User: The target is a land-plant HhH-GPD domain-containing protein: MDFECSEVSVWKEALSAYQSRIQTLSLTKAKTKTKPNLVSLDEFYCNELPSLLRQRNPNPFLTTSELSNLMQWKLTRGKWRPRLLDFVSSLDDAVVKSASEKAFKSLPDVSKAVAELTVLKGVGPATASAVLAAFSPHLTPFMSDEAMEAALGNSKDYSLKQYLKFVDKLQMKAKELSSEGDSFTPSDVERALWSYAVGQSSSAPQSNQDPKSKPSRTSKRKRKN

The starting minibinder is: GEEDAAWYDEMVLEFQEKVENDPDAEITEEDYLFYLSRFTRAFARQLAQAKSEKERRRATRIFYRLMALAEKLYQRGKRAQ

Here is the predicted structure of the unmutated complex.
């Protein structure tokens, strides 16, 4: 699926497959009885956390426990970075609540919201975007590597500048997809892109385990989007 | 002590699973140095608190296993560079 694709049915199919992709990926991630599996983490991130944040209106905030669970989700669905979980799990609850409260009150100023969250040790723009996506899915998507690659052609630049471009792109795509009577948020667009990318990897002929040592010239089979 | 032993067990299981079942799992140099320091300090505490040679041998065995697993994950990142 090309990011420029305007076929709503293609995007709906990718989005509808999201839960199946989570379940399949979870089978490769489940390890011990003491760690939550990806299905449980995704349920928390996609459903429980947004509900908790809405219940706290008009003064929404995040707790250290919730930020830690969000980080576990991010590091399990995406790239594993175990040190980041150690950092956020050690944060004082009052510090997390203060930073998140300021960030949520800064919206729709996305740049300021990200800046308020990134004062937290272990939280960069990618983790900040995950927090904002849980709070304001109609405004701010999560900057997953898969969605960043699809929208901007660069999944390795985690700067605030790139996130703001990503936000603009996904807001425009969500508006385009919603013009035919359907309802898409920027977060729905991100989930569809992630779902499609993960589905292509599992169905690729030879898995393409090669590193990206030759980026644009060797991707003819790997990029069927 | 007891907290260090539980933490060691959890880390062995996670790092071993990543080494065995996730070929894309790697750690950065910053992560590697962080874990070397943390493993070393936890090991020193366990040796200081050990009440038997059996406890010292177990702590030593787990420490070297963790060091080997962390190095393997670090070397994956180096090769991908």
């Amino acid at each position: 699926m090309d990011f420029e694709c305007s076929e709503v049915s293609v995007w709906k199919e990718a989005l509808s497959a999201y839960q199946s992709r989570i379940q399949t990926l979870s089978l490769t991630k489940a390890k011990t009885k003491t760690k939550p599996n990806l299905v449980s983490l995704d349920e928390f991130y996609c459903n429980e956390l947004p509900s908790l944040l809405r219940q706290r209106n008009p003064n929404p905030f995040l707790t250290t426990s919730e930020l830690s669970n969000l980080m576990q989700w991010k590091l399990t669905r995406g790239k594993w970075r175990p040190r980041l979980l150690d950092f956020v799990s050690s944060l004082d609850d009052a510090v997390v609540k203060s930073a998140s409260e300021k960030a949520f009150k800064s919206l729709p100023d996305v740049s300021k919201a990200v800046a308020e969250l990134t004062v937290l040790k272990g939280v960069g723009p990618a983790t900040a975007s995950a927090v904002l996506a849980a709070f304001s899915p109609h405004l701010t998507p999560f900057m997953s590597d898969e969605a960043m690659e699809a929208a901007l052609g660069n999944s390795k630049d985690y700067s605030l500048k790139q996130y703001l471009k990503f936000v603009d792109k996904l807001q425009m795509k969500a508006k385009e997809l919603s013009s035919e009577g359907d309802s898409f948020t920027p977060s729905d667009v991100e989930r569809a892109l992630w779902s499609y990318a993960v589905g292509q990897s599992s169905s690729a002929p030879q898995s393409n385990q090669d590193p990206k040592s030759k980026p644009s010239r060797t991707s003819k089979r790997k990029r069927k989007n | 002590g007891e907290e260090d032993a539980a933490w060691y067990d959890e880390m062995v299981l996670e790092f071993q699973e990543k080494v065995e079942n996730d070929p894309d799992a790697e750690i950065t140099e910053e992560d590697y140095l962080f874990y070397l320091s943390r493993f070393t300090r936890a090991f020193a505490r366990q040796l200081a608190q050990a009440k038997s040679e059996k406890e010292r041998r177990r702590a030593t065995r787990i420490f070297y296993r963790l060091m080997a697993l962390a190095e393997k994950l670090y070397q994956r990142g180096k090769r991908a560079q």

Where do they meet?

Reply: Mainly along the target's loop residues K79, W80 and R81 and the helical P82, R83, D86 and F87, with a lysine-rich stretch from K29 to K35 alongside. All structures and binding outcomes here are computed, not measured. Each candidate is compared with the template, meaning the best design so far.

User: Gain, loss or no change from Y35E in the binder?

Reply: A predicted loss. Y35, in helix 2, lies against target P82 and R83 and hydrogen-bonds to D86 and the P82 backbone. The glutamate candidate cannot be placed reliably, perhaps because it gives up the ring and brings negative charge near D86.

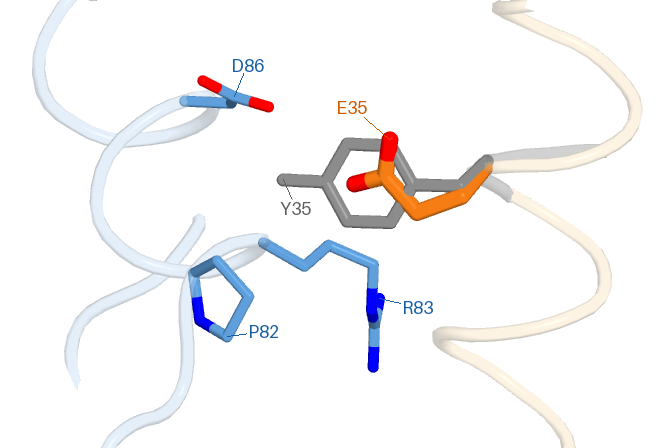
Y35E overlaid on the template's pose near P82, R83 and D86, with the old side chain gray, the new one orange and target residues blue. Throughout, dashed lines are the polar contacts of just the one model drawn; the discussion ignores those that don't recur across predictions.

User: Would K18L tighten or loosen the grip on the target?

Reply: Loosen it, in the prediction. K18, in helix 1, touches target W80 but sits near the like-charged K29. Leucine should remove that repulsion, yet no dependable binding arrangement emerges, so the contacts leave this unexplained.

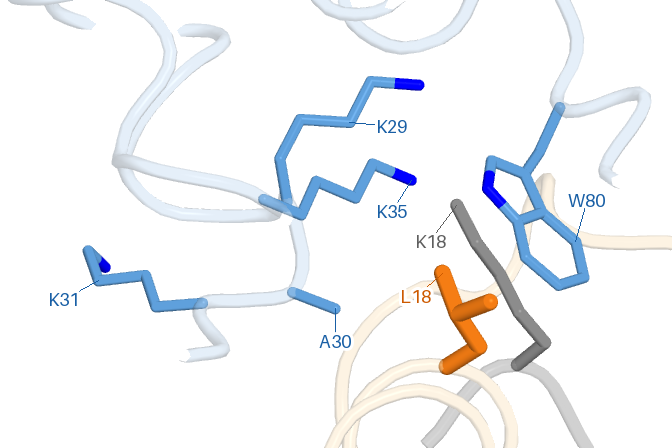
K18L with target K29, K31, K35 and W80.

User: Would F15R be a step backward for this binder?

Reply: Yes, predicted binding worsens. F15, in helix 1, rests against target W80, and with arginine the docking becomes uncertain. A charged group probably substitutes poorly for that nonpolar ring.

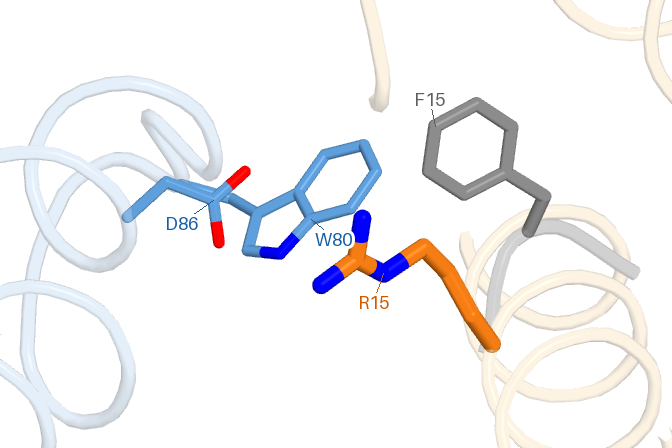
F15R overlaid on the template's pose, with target W80 and D86.

User: In deciding what to keep, should we expect K18M to bind worse than the template?

Reply: Yes, it is expected to bind worse. Methionine is long and flexible enough that it might mimic lysine's contact with target W80, but the modelled complex is unreliable. Length alone seems insufficient.

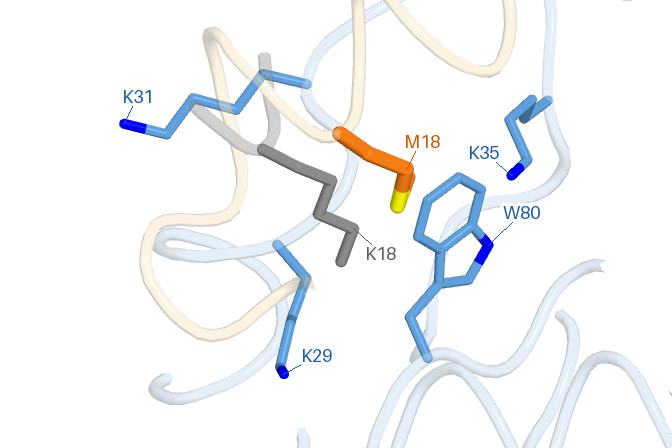
K18M with target K29, K31, K35 and W80.

User: Is F34I a gain, a loss or no change?

Reply: A computed loss. F34, in helix 2, leans on target R83, while the isoleucine candidate has no trustworthy placement. A flat ring may suit arginine better than a shorter, branched side chain.

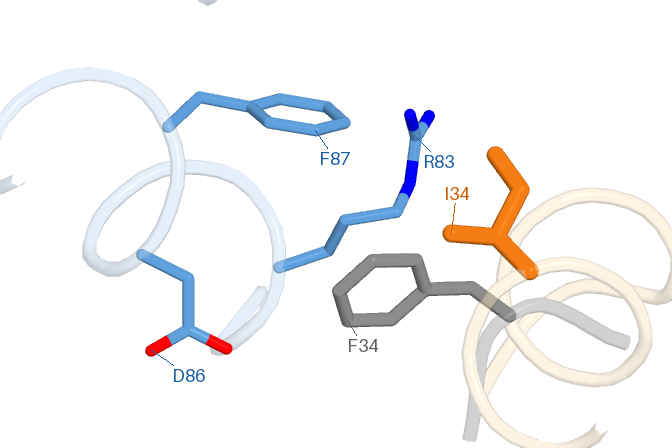
F34I with target R83, D86 and F87.

User: Does K18G tighten or loosen the hold?

Reply: It loosens the predicted hold. Glycine removes the side chain that meets target W80 and may destabilize helix 1, though the complex is too uncertain to confirm either effect. With leucine and methionine also worse, lysine's charge may matter in some way the contacts do not show.

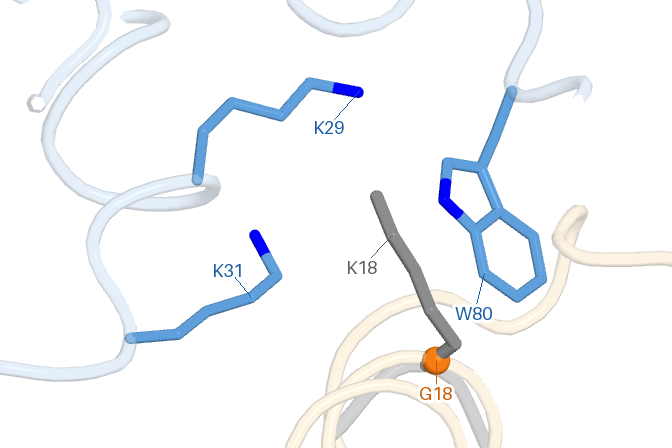
K18G overlaid on the template's pose, with target K29, K31 and W80.

User: Is I27R a step backward?

Reply: Yes, modelled binding worsens. I27, in the binder's loop, nestles against target W80 and P82. Arginine leaves the binding mode unresolved, plausibly because it brings charge to a nonpolar patch flanked by positive residues.

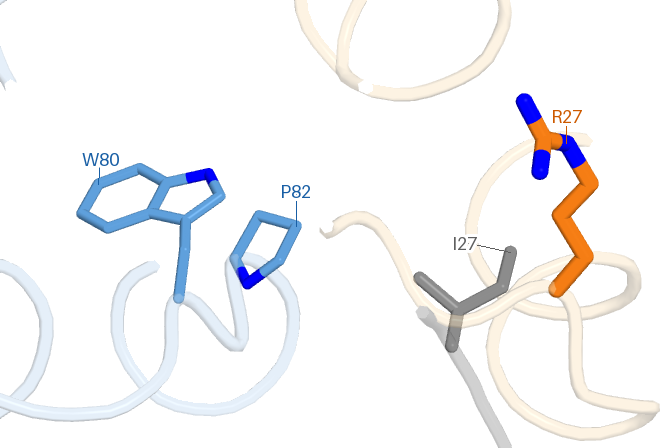
I27R with target W80 and P82.

User: Should the D31Q candidate bind worse than the template?

Reply: Yes, worse by prediction. D31, in helix 2, forms salt bridges with target R81 and R83. Neutral glutamine cannot, which may explain why no convincing complex appears. The starting design remains the template.

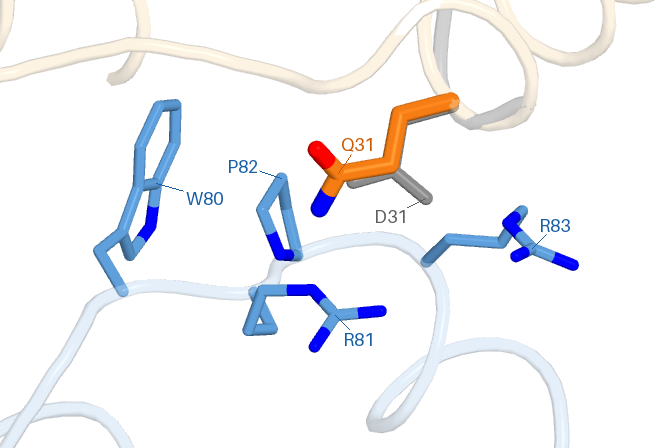
D31Q overlaid on the template's pose, with target W80, R81, P82 and R83.

User: Gain, loss or no change from T28D?

Reply: A predicted gain, and this candidate becomes the template. The binder's loop residue T28 only grazes target R81, whereas aspartate forms a salt bridge with it, the likely source of the benefit. The binder also shifts: its D31 now touches target P82 and hydrogen-bonds to the R83 backbone, while its E14 loses a hydrogen bond to W80 and its E26 loses a salt bridge to K79.

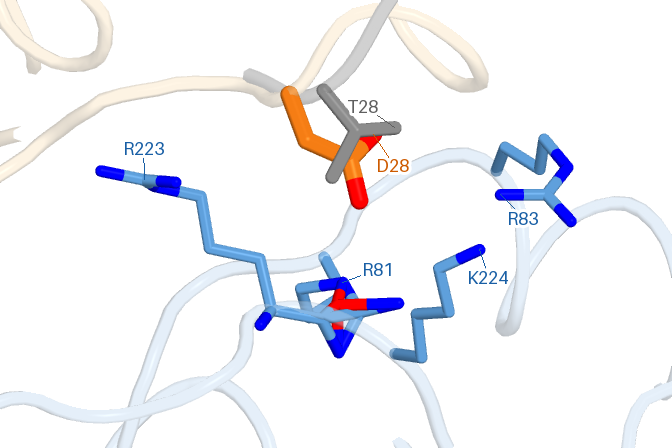
T28D with target R81 and R83.

User: Would L73A tighten or loosen the grip?

Reply: Loosen it greatly, according to the prediction. L73 reaches from helix 3 to target W80, and with alanine the binder has no clear placement. The small side chain probably leaves a gap beside the tryptophan, and might also weaken the binder's own packing.

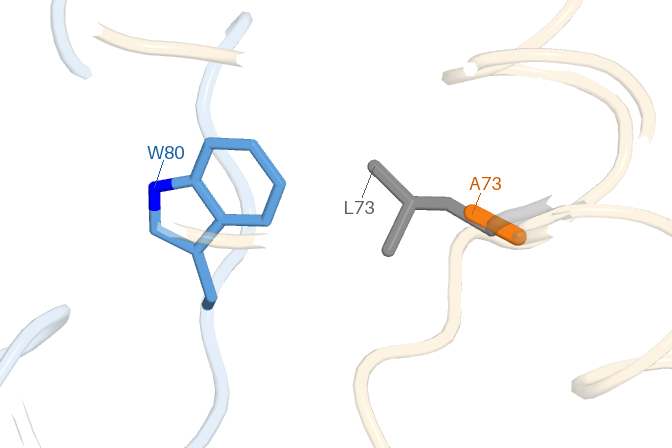
L73A overlaid on the template's pose, with target W80.

User: Would E30L set the binder back?

Reply: No, predicted binding more or less stands still, so the template keeps E30. This helix 2 glutamate lies along target R83 and forms a salt bridge with it. Leucine keeps the packing without the bridge, and the binder shifts so that its D28 presses against target R81. The charge at position 30 appears dispensable.

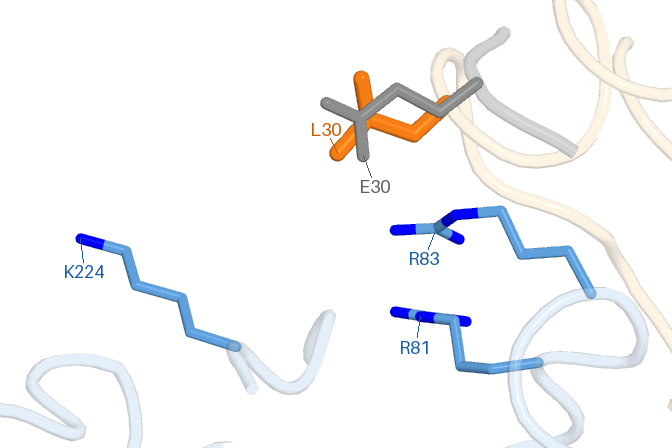
E30L with target R81, R83 and K224.

User: Should we expect E30D to bind worse than the template?

Reply: Yes, computed binding is worse. Aspartate keeps the charge but hardly reaches target R83, losing both packing and salt bridge, although binder E17 gains contact with target K31. Taken with the leucine result, this suggests that contact with R83 matters more than charge here.

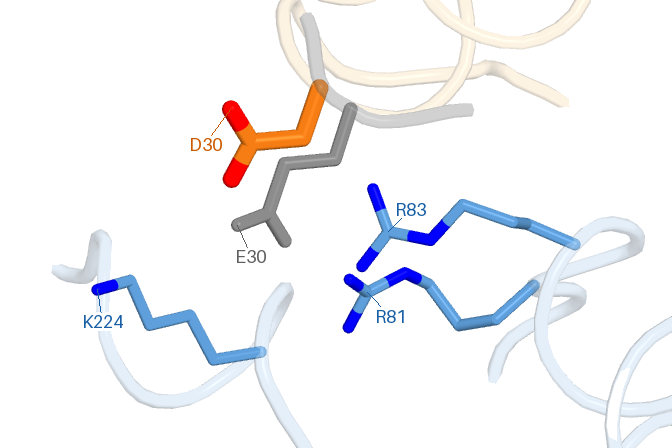
E30D with target R81, R83 and K224.

User: Does I27L bring a gain, a loss or no change?

Reply: A modelled gain, carried forward alongside D28. Leucine touches target W80 and P82 just as isoleucine does, so the contacts do not explain the difference. Its branching may fit better while preserving the nonpolar character that arginine lacks.

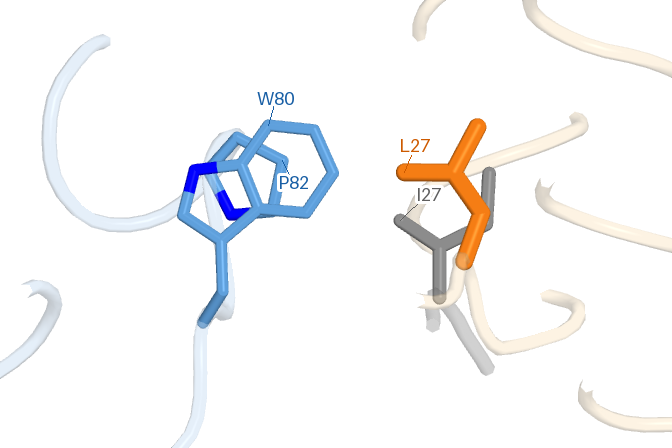
I27L with target W80 and P82.

User: Would D28W tighten or loosen the hold?

Reply: It is predicted to loosen it sharply, so D28 stays. Tryptophan cannot form aspartate's salt bridge with target R81, and no reliable arrangement is found. Lost charge and added bulk in the loop could both contribute.

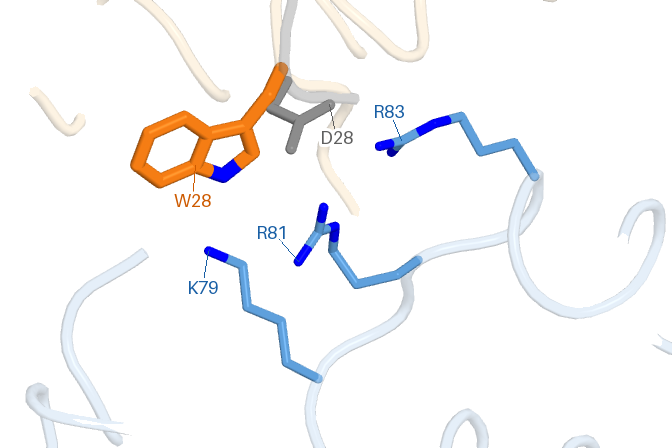
D28W overlaid on the template's pose, with target K79, R81 and R83.

User: Would F34Y be a step backward?

Reply: No, a predicted step forward, and Y34 joins the template. Before this replacement, F34 contacts target R83, D86 and F87. Tyrosine preserves those contacts and adds a hydrogen bond to D86. It likely benefits from keeping the ring that isoleucine lacks while supplying a hydroxyl.

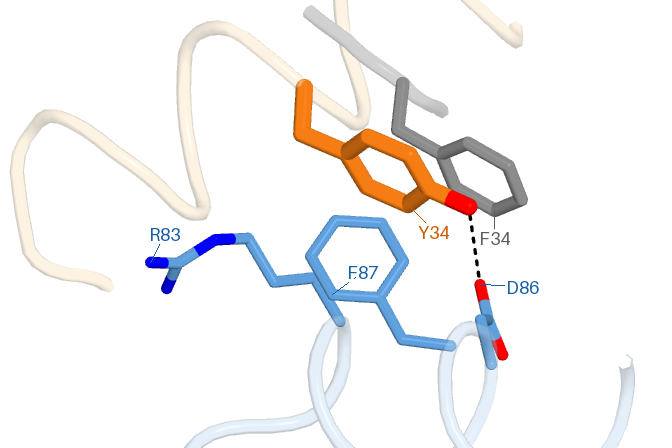
F34Y with target R83, D86 and F87.

User: In choosing what to keep, should we expect E26D to bind worse than the template?

Reply: No, it is expected to bind better, and it is kept. In the template's loop, E26 merely brushes target W80. Aspartate forms salt bridges with target K79 and R81, plus a backbone hydrogen bond to R81. Elsewhere, binder E14 regains its hydrogen bond to W80, binder D24 gains a backbone hydrogen bond to K79, and binder D28 settles against R81. The shorter side chain may let the whole loop sit closer.

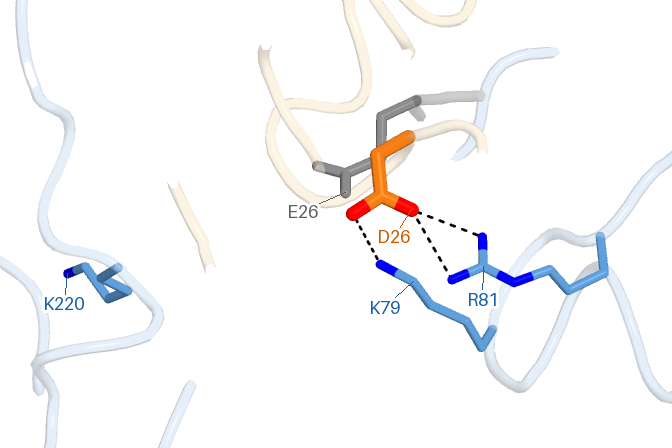
E26D with target K79 and R81.

User: Which design ranks highest overall?

Reply: The one combining E26D, I27L, T28D and F34Y, which has a confidently modelled interface and is predicted to bind far better than the start.

Its sequence is: GEEDAAWYDEMVLEFQEKVENDPDADLDEEDYLYYLSRFTRAFARQLAQAKSEKERRRATRIFYRLMALAEKLYQRGKRAQ

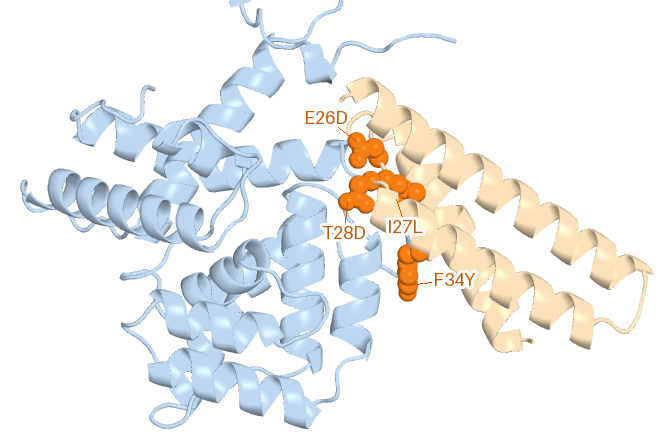
The whole final complex, with the target pale blue, the binder pale orange and side chains that differ from the start as orange spheres.

User: What does this target want from a binder?

Reply: The predictions favor nonpolar packing around target W80, supplied by binder F15, L27 and L73, with lysine retained at 18. They favor aspartates at binder positions 26, 28 and 31, facing the target's positive K79, R81 and R83. Tyrosines at 34 and 35 combine packing against target R83 with hydrogen bonds to D86. Position 30 accepts glutamate or leucine, apparently because both reach R83.

They disfavor arginine at 15 or 27, losing the rings at 34 or 35, shrinking 30 or 73, neutralizing 31, and putting a bulky tryptophan at 28.